# Changing a minibinder against a cyanovirin-N domain

An arginine stood out on one strand of the target, a cyanovirin-N domain-containing protein from Rachicladosporium. Its long, positively charged side chain lay near a pair of leucines, with a cluster of glutamates farther along the site. The starting binder, 71 residues long, laid its first helix across this surface.

Target sequence: MQFTAPCATVLLLDYLSLTASAKSGWAKTCGAYRLLAPYGGRGWALLASCEVLGGNEYNEKAADISLNTYFGNSHGRFVGQLNGGFSPNCMNVQLSGTTLLADCGDGGGGYPATSIDTNQWIGNTIGQLYCLNTNHP

Starting binder sequence: MELSEEERYRRRLRRAARVIRLELKRELKEAGKDPDARVTLPEFKEMYLEKGEEEFIKNPEALYAAYEELL

Structure prediction before any mutation:
């Protein structure tokens, strides 16, 4: 039941922690974001400048999150998936606004275009980007 | 009003500079170089403009000044 569900799980208990973090919607409190290409074993990553707490506009820090860790390719379509590992199976990877775009292998020789809105999956907690559904140390 | 717009512009500059600094530190470290090495303004402009940040900040000298303030 977590197939296309957000990285945030069905944790209604996150309601109890809403004052400290948001489950998704990172772009509301982060800016200047960009895509970081793979290097040396790292996959695609998202970098941004994010508000730390309380909406203090000059109290921000640089943050990043591995997109390769939290998104995968299911038959040519982006999916939210812990250790999904989409990077080697996709090409023409771009970020348009908050939407991750790529042409991903469908397993049959095709590379259909696909997209996923990272703003629905990634949140900002105290200046740190995270994905609850697949967040773990 | 203009102070509010000027403050928003400065915030965009700091945000961009902060991200670029993180990116440069990672690239330098991956290349086996000093991650705190300083870049010159011409090198900075080449890196920033090639990465397509021009639409948000049209004054690379101002962005570089913001970047240097973070050092």
């Amino acid at each position: 039941m977590q197939f296309t569900a957000p990285c945030a799980t069905v944790l209604l208990l996150d309601y109890l922690s809403l004052t400290a973090s948001a489950k998704s919607g990172w772009a509301k409190t982060c800016g200047a974001y960009r895509l970081l290409a793979p290097y040396g074993g790292r996959g695609w990553a998202l970098l941004a400048s994010c508000e730390v707490l309380g909406g203090n506009e000059y109290n921000e820090k640089a943050a990043d999150i591995s997109l390769n860790t939290y998104f995968g390719n299911s038959h040519g379509r982006f999916v939210g998936q812990l250790n999904g590992g989409f990077s080697p199976n996709c090409m023409n990877v771009q970020l348009s606004g908050t939407t991750l775009l790529a042409d991903c292998g469908d397993g049959g020789g095709g590379y259909p275009a696909t997209s996923i809105d990272t703003n629905q999956w990634i949140g900002n907690t105290i200046g740190q980007l995270y994905c609850l559904n697949t967040n773990h140390p | 009003m203009e102070l509010s717009e000027e403050e928003r512009y400065r915030r965009r500059l700091r945000r961009a500079a902060r991200v670029i600094r993180l990116e440069l530190k990672r690239e330098l470290k991956e290349a086996g170089k000093d991650p705190d090495a300083r870049v010159t303004l011409p090198e900075f402009k080449e890196m920033y403009l090639e990465k397509g940040e021009e639409e948000f900040i049209k004054n690379p000298e101002a962005l570089y000044a913001a970047y240097e303030e973070l050092l």

Every structure and every effect on binding described here came from computation, not experiment. Each step changed the binder and was compared with the baseline, the best design up to that point.

1. In terms of predicted binding, arginine 18 to histidine was a setback from the baseline. Binder Arg18 had formed a salt bridge with target Glu60, hydrogen-bonded to target Ser49 and rested against target Lys61 and Ala62. The variant could not be placed reliably, but a shorter, mostly neutral histidine probably could not replace those polar links.

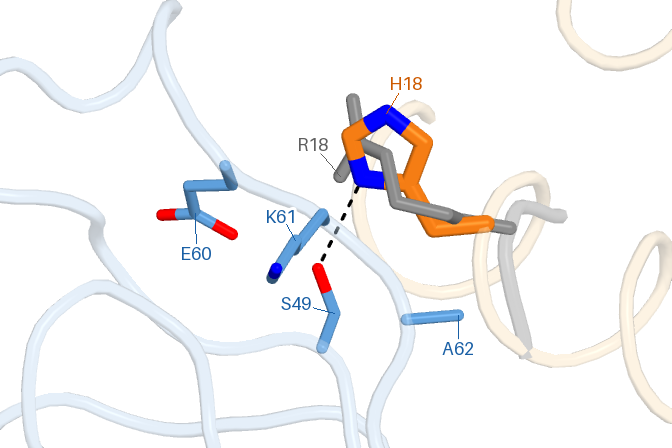
Arginine 18 (gray) to histidine (orange), with target Ser49, Glu60, Lys61 and Ala62 in blue. These views use one predicted model apiece and draw its polar contacts as dashes; the text counts only contacts that most of the models share.

2. Introduced into the baseline, arginine 11 to lysine produced no net change in modelled binding. Lysine kept the salt bridge to target Glu51 and still lay against target Glu57, but no longer paired its charge with Glu57 or Glu60. Those pairings therefore seemed to add little. The baseline kept Arg11.

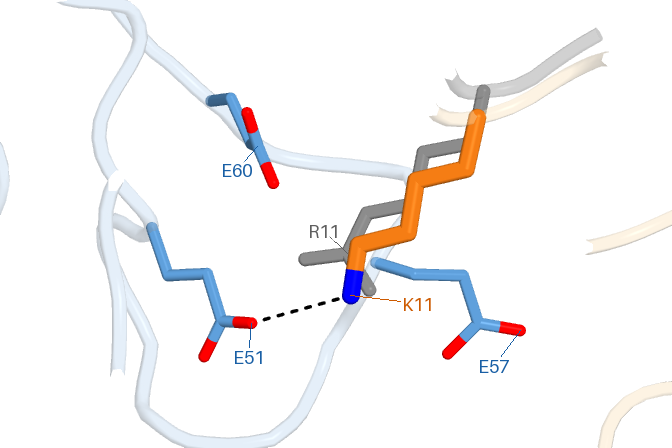
Arginine 11 to lysine, with target Glu51, Glu57 and Glu60.

3. Valine 19 to leucine was predicted to reduce affinity sharply. Binder Val19 had sat in the middle of the site, among target Ala32, Arg34, Leu47, Ala48 and Ser49, and the variant had no dependable pose. Leucine is also hydrophobic but reaches farther and branches differently, which suggested a space too snug for it.

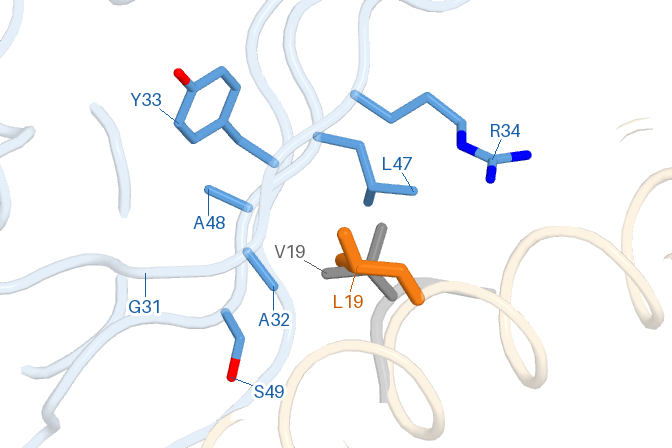
Valine 19 to leucine, with target Ala32, Arg34, Leu47, Ala48 and Ser49.

4. The variant combining arginine 11 to histidine, arginine 15 to glycine, valine 19 to leucine and glutamate 23 to phenylalanine showed far poorer predicted binding. The binder's arginines had paired with the target's glutamate cluster, and its Glu23 with target Arg34. No reliable complex emerged. Leucine 19 had been very costly alone, so the share of the other changes was unknown.

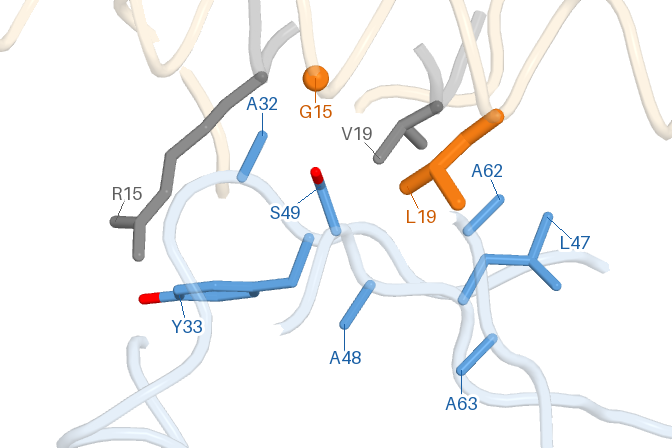
Valine 19 to leucine and arginine 15 to glycine, with target Ala32, Leu47 and Ser49.

5. Together, leucine 22 to lysine and arginine 26 to isoleucine made the modelled binder stickier toward the target. Binder Leu22 had touched target Leu47 and Ala62, whereas Lys22 ran along target Ala62, Ala63 and Asp64 and took over the salt bridge to Asp64 from binder Arg26. That arginine had been close to the like charge of target Arg42; its replacement instead leaned on target Leu36. The pair plausibly relieved repulsion and added hydrophobic contact, though neither change was tested alone. Binder Arg11 lost its bridge to target Glu57, but this design became the baseline.

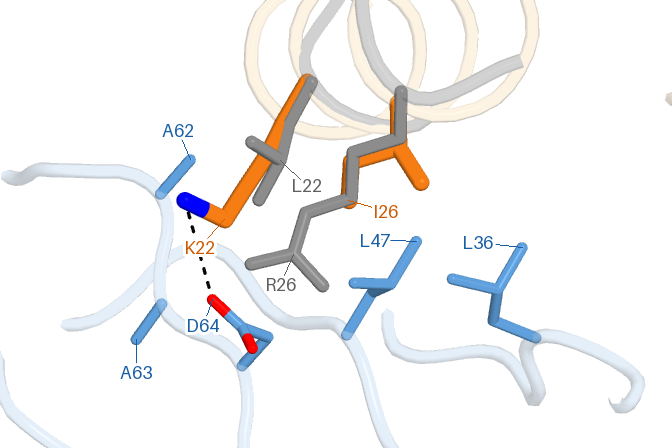
Leucine 22 to lysine and arginine 26 to isoleucine, with target Leu36, Leu47, Ala62 and Asp64.

6. For predicted binding, valine 19 to aspartate with tyrosine 48 to glutamate was a long way backward. Binder Tyr48, on the second helix, had made no lasting target contact, and the variant's placement was uncertain. Burying a charge in the largely nonpolar space around binder position 19 was the likelier cause, although an effect on the binder's fold could not be excluded.

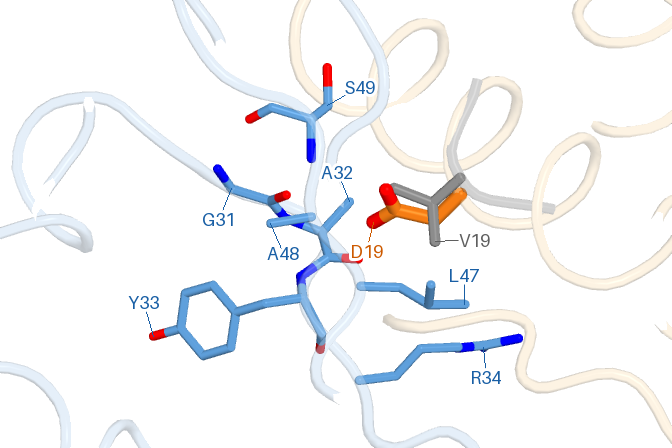
Valine 19 to aspartate, laid onto the earlier design's pose, with target Ala32, Arg34 and Leu47.

7. Introducing arginine 11 to tryptophan, alanine 16 to aspartate, valine 19 to alanine and glutamate 23 to serine produced a large loss in computed binding. These changes removed charged partners of target Glu51, Glu60 and Arg34, shrank the central valine, and put an acid where binder Ala16 had grazed target Ala32. No trustworthy pose resulted, and the effects could not be separated.

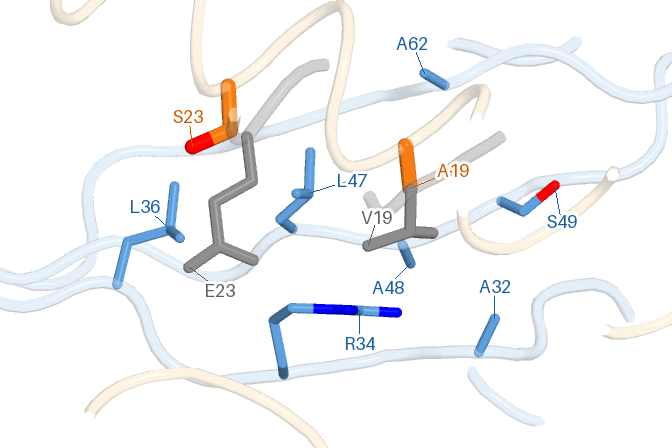
Valine 19 to alanine and glutamate 23 to serine, with target Ala32, Arg34, Leu36 and Leu47.

8. Glutamate 23 to glutamine was predicted to enhance affinity. Binder Glu23 had bridged to target Arg34 and touched target Leu47; Gln23 gave up the bridge and lay against both target Leu36 and Leu47. Binder Glu27 also reached Leu36, while binder Lys51 lost a backbone hydrogen bond to Arg34. A neutral amide is easier to withdraw from water than a carboxylate, which may have suited this spot beside the leucines. Gln23 was carried forward.

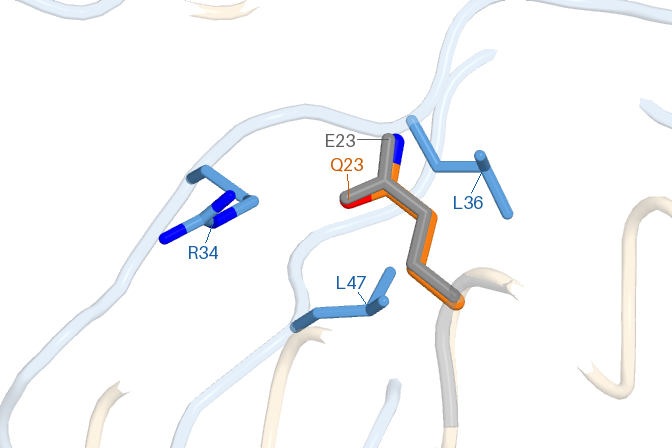
Glutamate 23 to glutamine, with target Arg34, Leu36 and Leu47.

9. The variant with leucine 3 to threonine and glutamate 30 to phenylalanine showed poorer modelled binding. Binder Phe30 touched target Tyr39 and Gly40, but lacked the glutamate's salt bridge to target Arg42 and its backbone hydrogen bond to Tyr39. Binder position 3 lost only a faint contact with target Glu57; elsewhere, binder Lys22 shifted its contacts and Gln23 left target Leu47. The missing charge at position 30 was a plausible, but not isolated, cause.

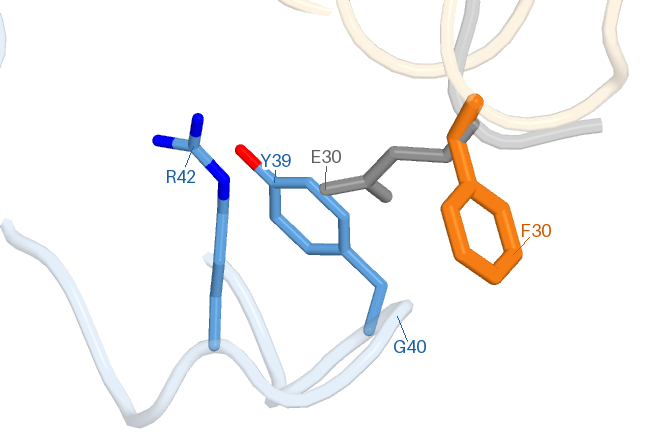
Glutamate 30 to phenylalanine, with target Tyr39, Gly40 and Arg42.

10. Arginine 10 to lysine, glutamate 53 to methionine, phenylalanine 56 to tyrosine and isoleucine 57 to threonine rendered the binder stickier in the prediction. Binder Phe56 had made no stable contact, but Tyr56, with its added hydroxyl, settled against target Ala32 and Arg34, hydrogen-bonding to the former's backbone and to the latter. Binder Met53 only brushed Arg34, where Glu53 had formed a salt bridge. Binder Glu55 now supplied such a bridge, and Lys51 regained its backbone bond. Positions 10 and 57 stayed off the interface. All four changes entered the baseline.

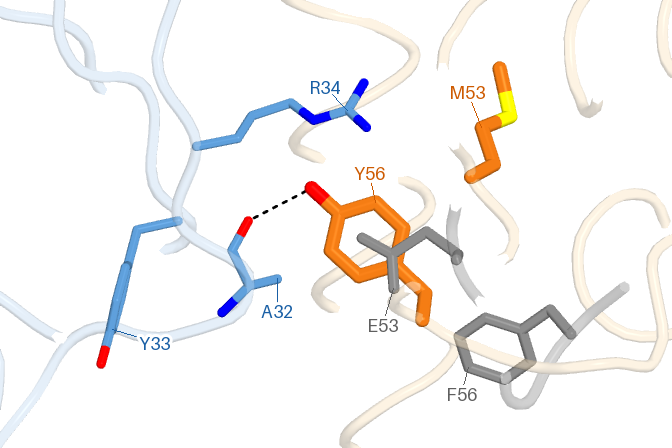
Phenylalanine 56 to tyrosine and glutamate 53 to methionine, with the old binder laid onto the new pose beside target Ala32, Tyr33 and Arg34.

11. In terms of computed binding, glutamate 30 to glutamine fell behind the baseline. Binder Gln30 still touched target Tyr39 but made no salt bridge with target Arg42, and binder Glu27 slipped off target Leu36. Because the two side chains are nearly the same size, the loss pointed to the negative charge.

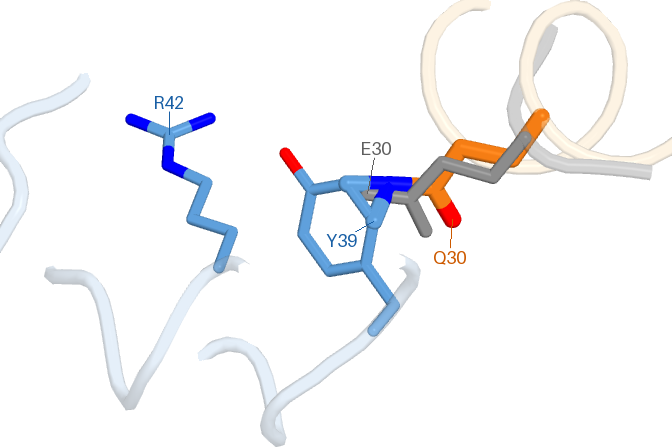
Glutamate 30 to glutamine, with target Tyr39 and Arg42.

12. Placed in the baseline, arginine 11 to glutamine left predicted binding about the same. Binder Gln11 stayed against target Glu57 without the salt bridges to target Glu51 and Glu60, and binder Arg15 lost touch with target Cys30. The charge seemed dispensable, perhaps because binder Arg15 and Arg18 already engaged the cluster. The change was not kept.

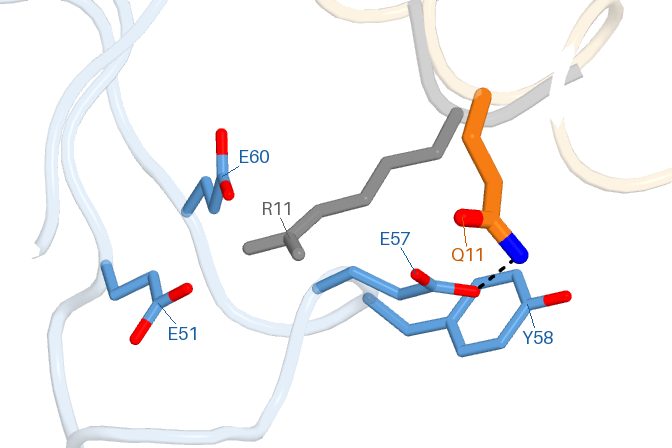
Arginine 11 to glutamine, with target Glu51, Glu57, Tyr58 and Glu60.

13. Arginine 15 to isoleucine, glutamate 27 to methionine, glycine 52 to aspartate and tyrosine 56 to tryptophan were together predicted to lower affinity greatly. Binder Arg15 had bridged to target Glu51 and Glu60 and bonded to the backbone of target Thr29. Binder Glu27 had touched target Leu36, while binder Gly52 and Tyr56 had held target Arg34. With several regions disturbed and the pose unresolved, no single change could be blamed.

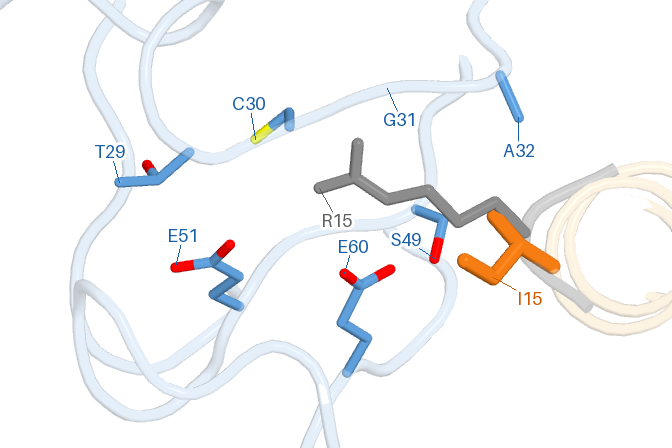
Arginine 15 to isoleucine, with target Thr29, Ser49, Glu51 and Glu60.

14. The tyrosine 56 to alanine variant showed weaker computed binding. Alanine kept none of the tyrosine's contacts with target Ala32 and Arg34. Binder Glu55 also lost its bridge to Arg34, and binder Arg15 its contact with target Cys30. This isolated a contribution from Tyr56, which may also have steadied its loop.

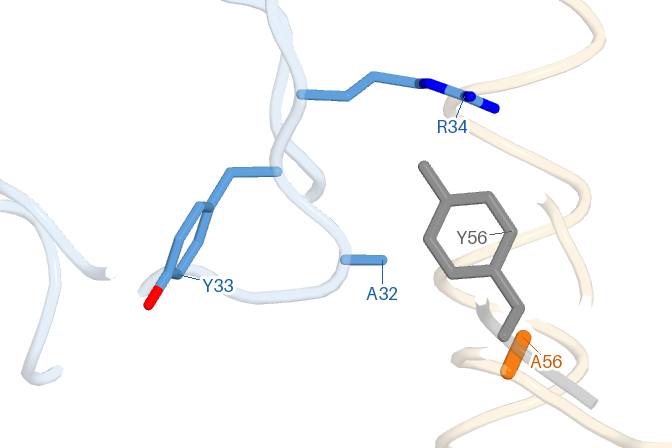
Tyrosine 56 to alanine, with target Ala32, Tyr33 and Arg34.

15. Arginine 18 to tyrosine with lysine 22 to valine made the modelled binder far less sticky. Binder Tyr18 merely rested on target Glu60, without the salt bridge or the hydrogen bond to target Ser49. Binder Val22 touched target Leu47 and Ala62 but could not pair with target Asp64. Packing apparently did not compensate for the lost polar links.

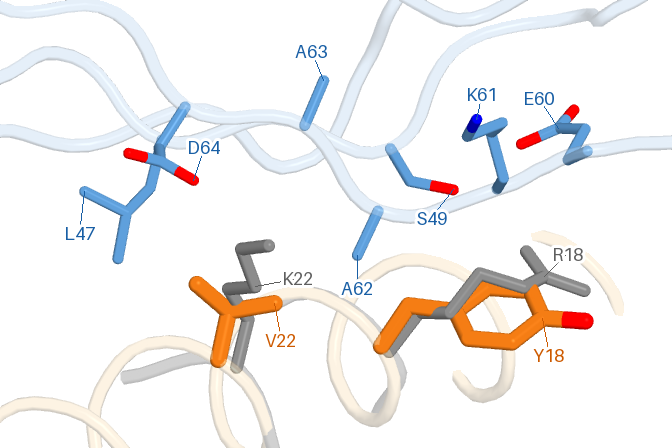
Arginine 18 to tyrosine and lysine 22 to valine, with target Leu47, Ser49, Glu60 and Asp64.

16. For predicted binding, glutamate 30 to aspartate was neither a gain nor a loss. The shorter acid preserved the contact with target Tyr39 and the salt bridge to target Arg42, supporting the inference that charge mattered more than length here. Glu30 remained in the baseline.

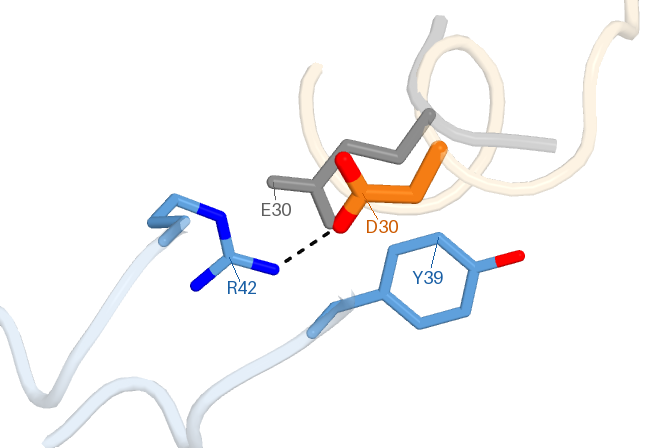
Glutamate 30 to aspartate, with target Tyr39 and Arg42.

17. Introduced alone, isoleucine 26 to alanine produced a loss in modelled binding. Binder Ala26 no longer reached target Leu36 and only skimmed target Tyr39. Its neighbours rearranged too: binder Lys22 traded its bridge to target Asp64 for contact with target Leu47, which binder Gln23 left, and binder Glu27 moved from Leu36 to Tyr39. The isoleucine's bulk probably helped seat this part of the helix.

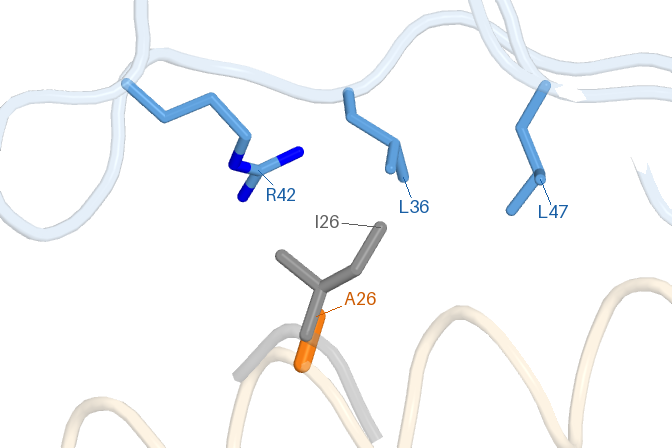
Isoleucine 26 to alanine, with target Leu36, Arg42 and Leu47.

18. Alanine 16 to leucine, isoleucine 26 to leucine, glutamate 30 to aspartate and glycine 52 to valine were computed to reduce affinity severely. The variant had no convincing pose. Aspartate 30 had been tolerated alone, so suspicion fell on the rest: crowding near target Ala32, an altered fit on target Leu36, or distortion of the binder loop whose backbone bonded to target Arg34.

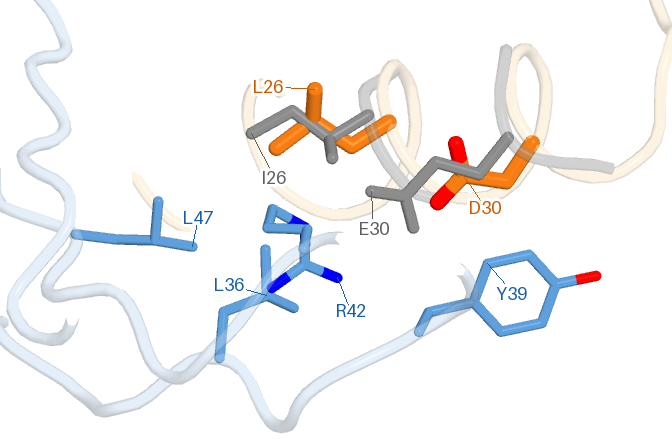
Glutamate 30 to aspartate and isoleucine 26 to leucine, laid onto the earlier design's pose, with target Leu36, Tyr39 and Arg42.

19. The isoleucine 20 to valine variant showed essentially unchanged predicted binding. Binder Ile20 had made only glancing contact with target Arg34, so the smaller valine, which made no consistent contact, presumably gave up little. The baseline kept Ile20.

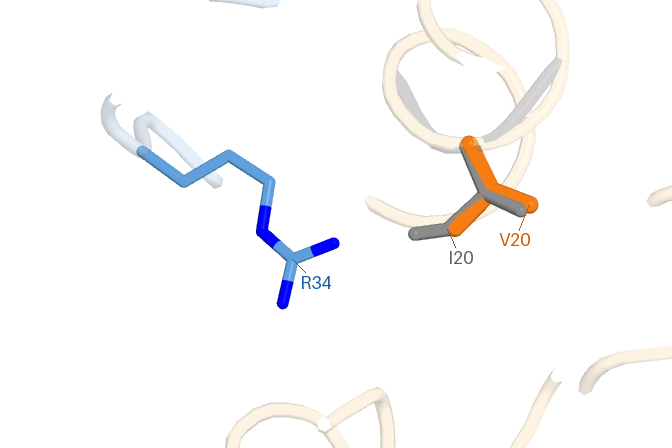
Isoleucine 20 to valine, with target Arg34.

The best design overall was the one reached in step 10. It carried Lys22 and Ile26 from step 5, Gln23 from step 8, and Lys10, Met53, Tyr56 and Thr57 from step 10. Its interface was modelled with confidence, and its predicted binding was far better than that of the start.

Final binder sequence: MELSEEERYKRRLRRAARVIRKQLKIELKEAGKDPDARVTLPEFKEMYLEKGMEEYTKNPEALYAAYEELL

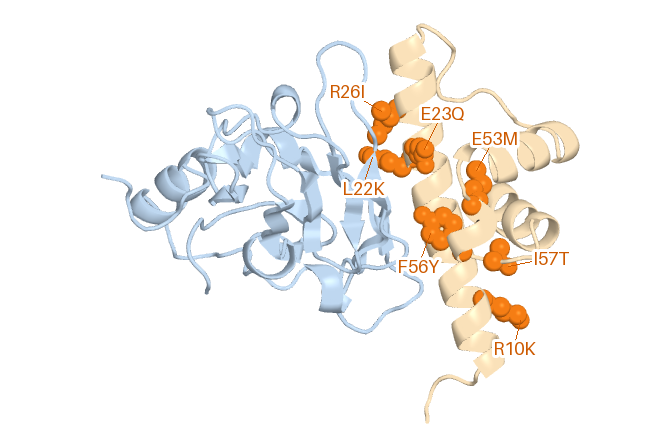
The final complex, with the target pale blue, the binder pale orange and the side chains that differ from the start as orange spheres.

Against this target, the predictions favored a helix centred on a snug valine at binder position 19. On one side, they favored arginine at 18 for target Ser49 and Glu60, accompanied by Arg15, whose contacts were extensive but never tested alone. On the other, they favored lysine at 22 for target Asp64, neutral glutamine at 23 and a bulky hydrophobic isoleucine at 26 over the target's leucines, and either acid at 30 for target Arg42. In the binder's loop, tyrosine at 56 held target Arg34 alongside Glu55 and backbone bonds from Lys51 and Gly52. Binder positions 11 and 20 tolerated the single changes tried. The predictions argued against enlarging Val19, replacing Arg18, neutralizing position 30, or trimming Ile26 or Tyr56 to alanine; combinations that shrank or charged position 19, or replaced Arg15 or Gly52, also fared badly.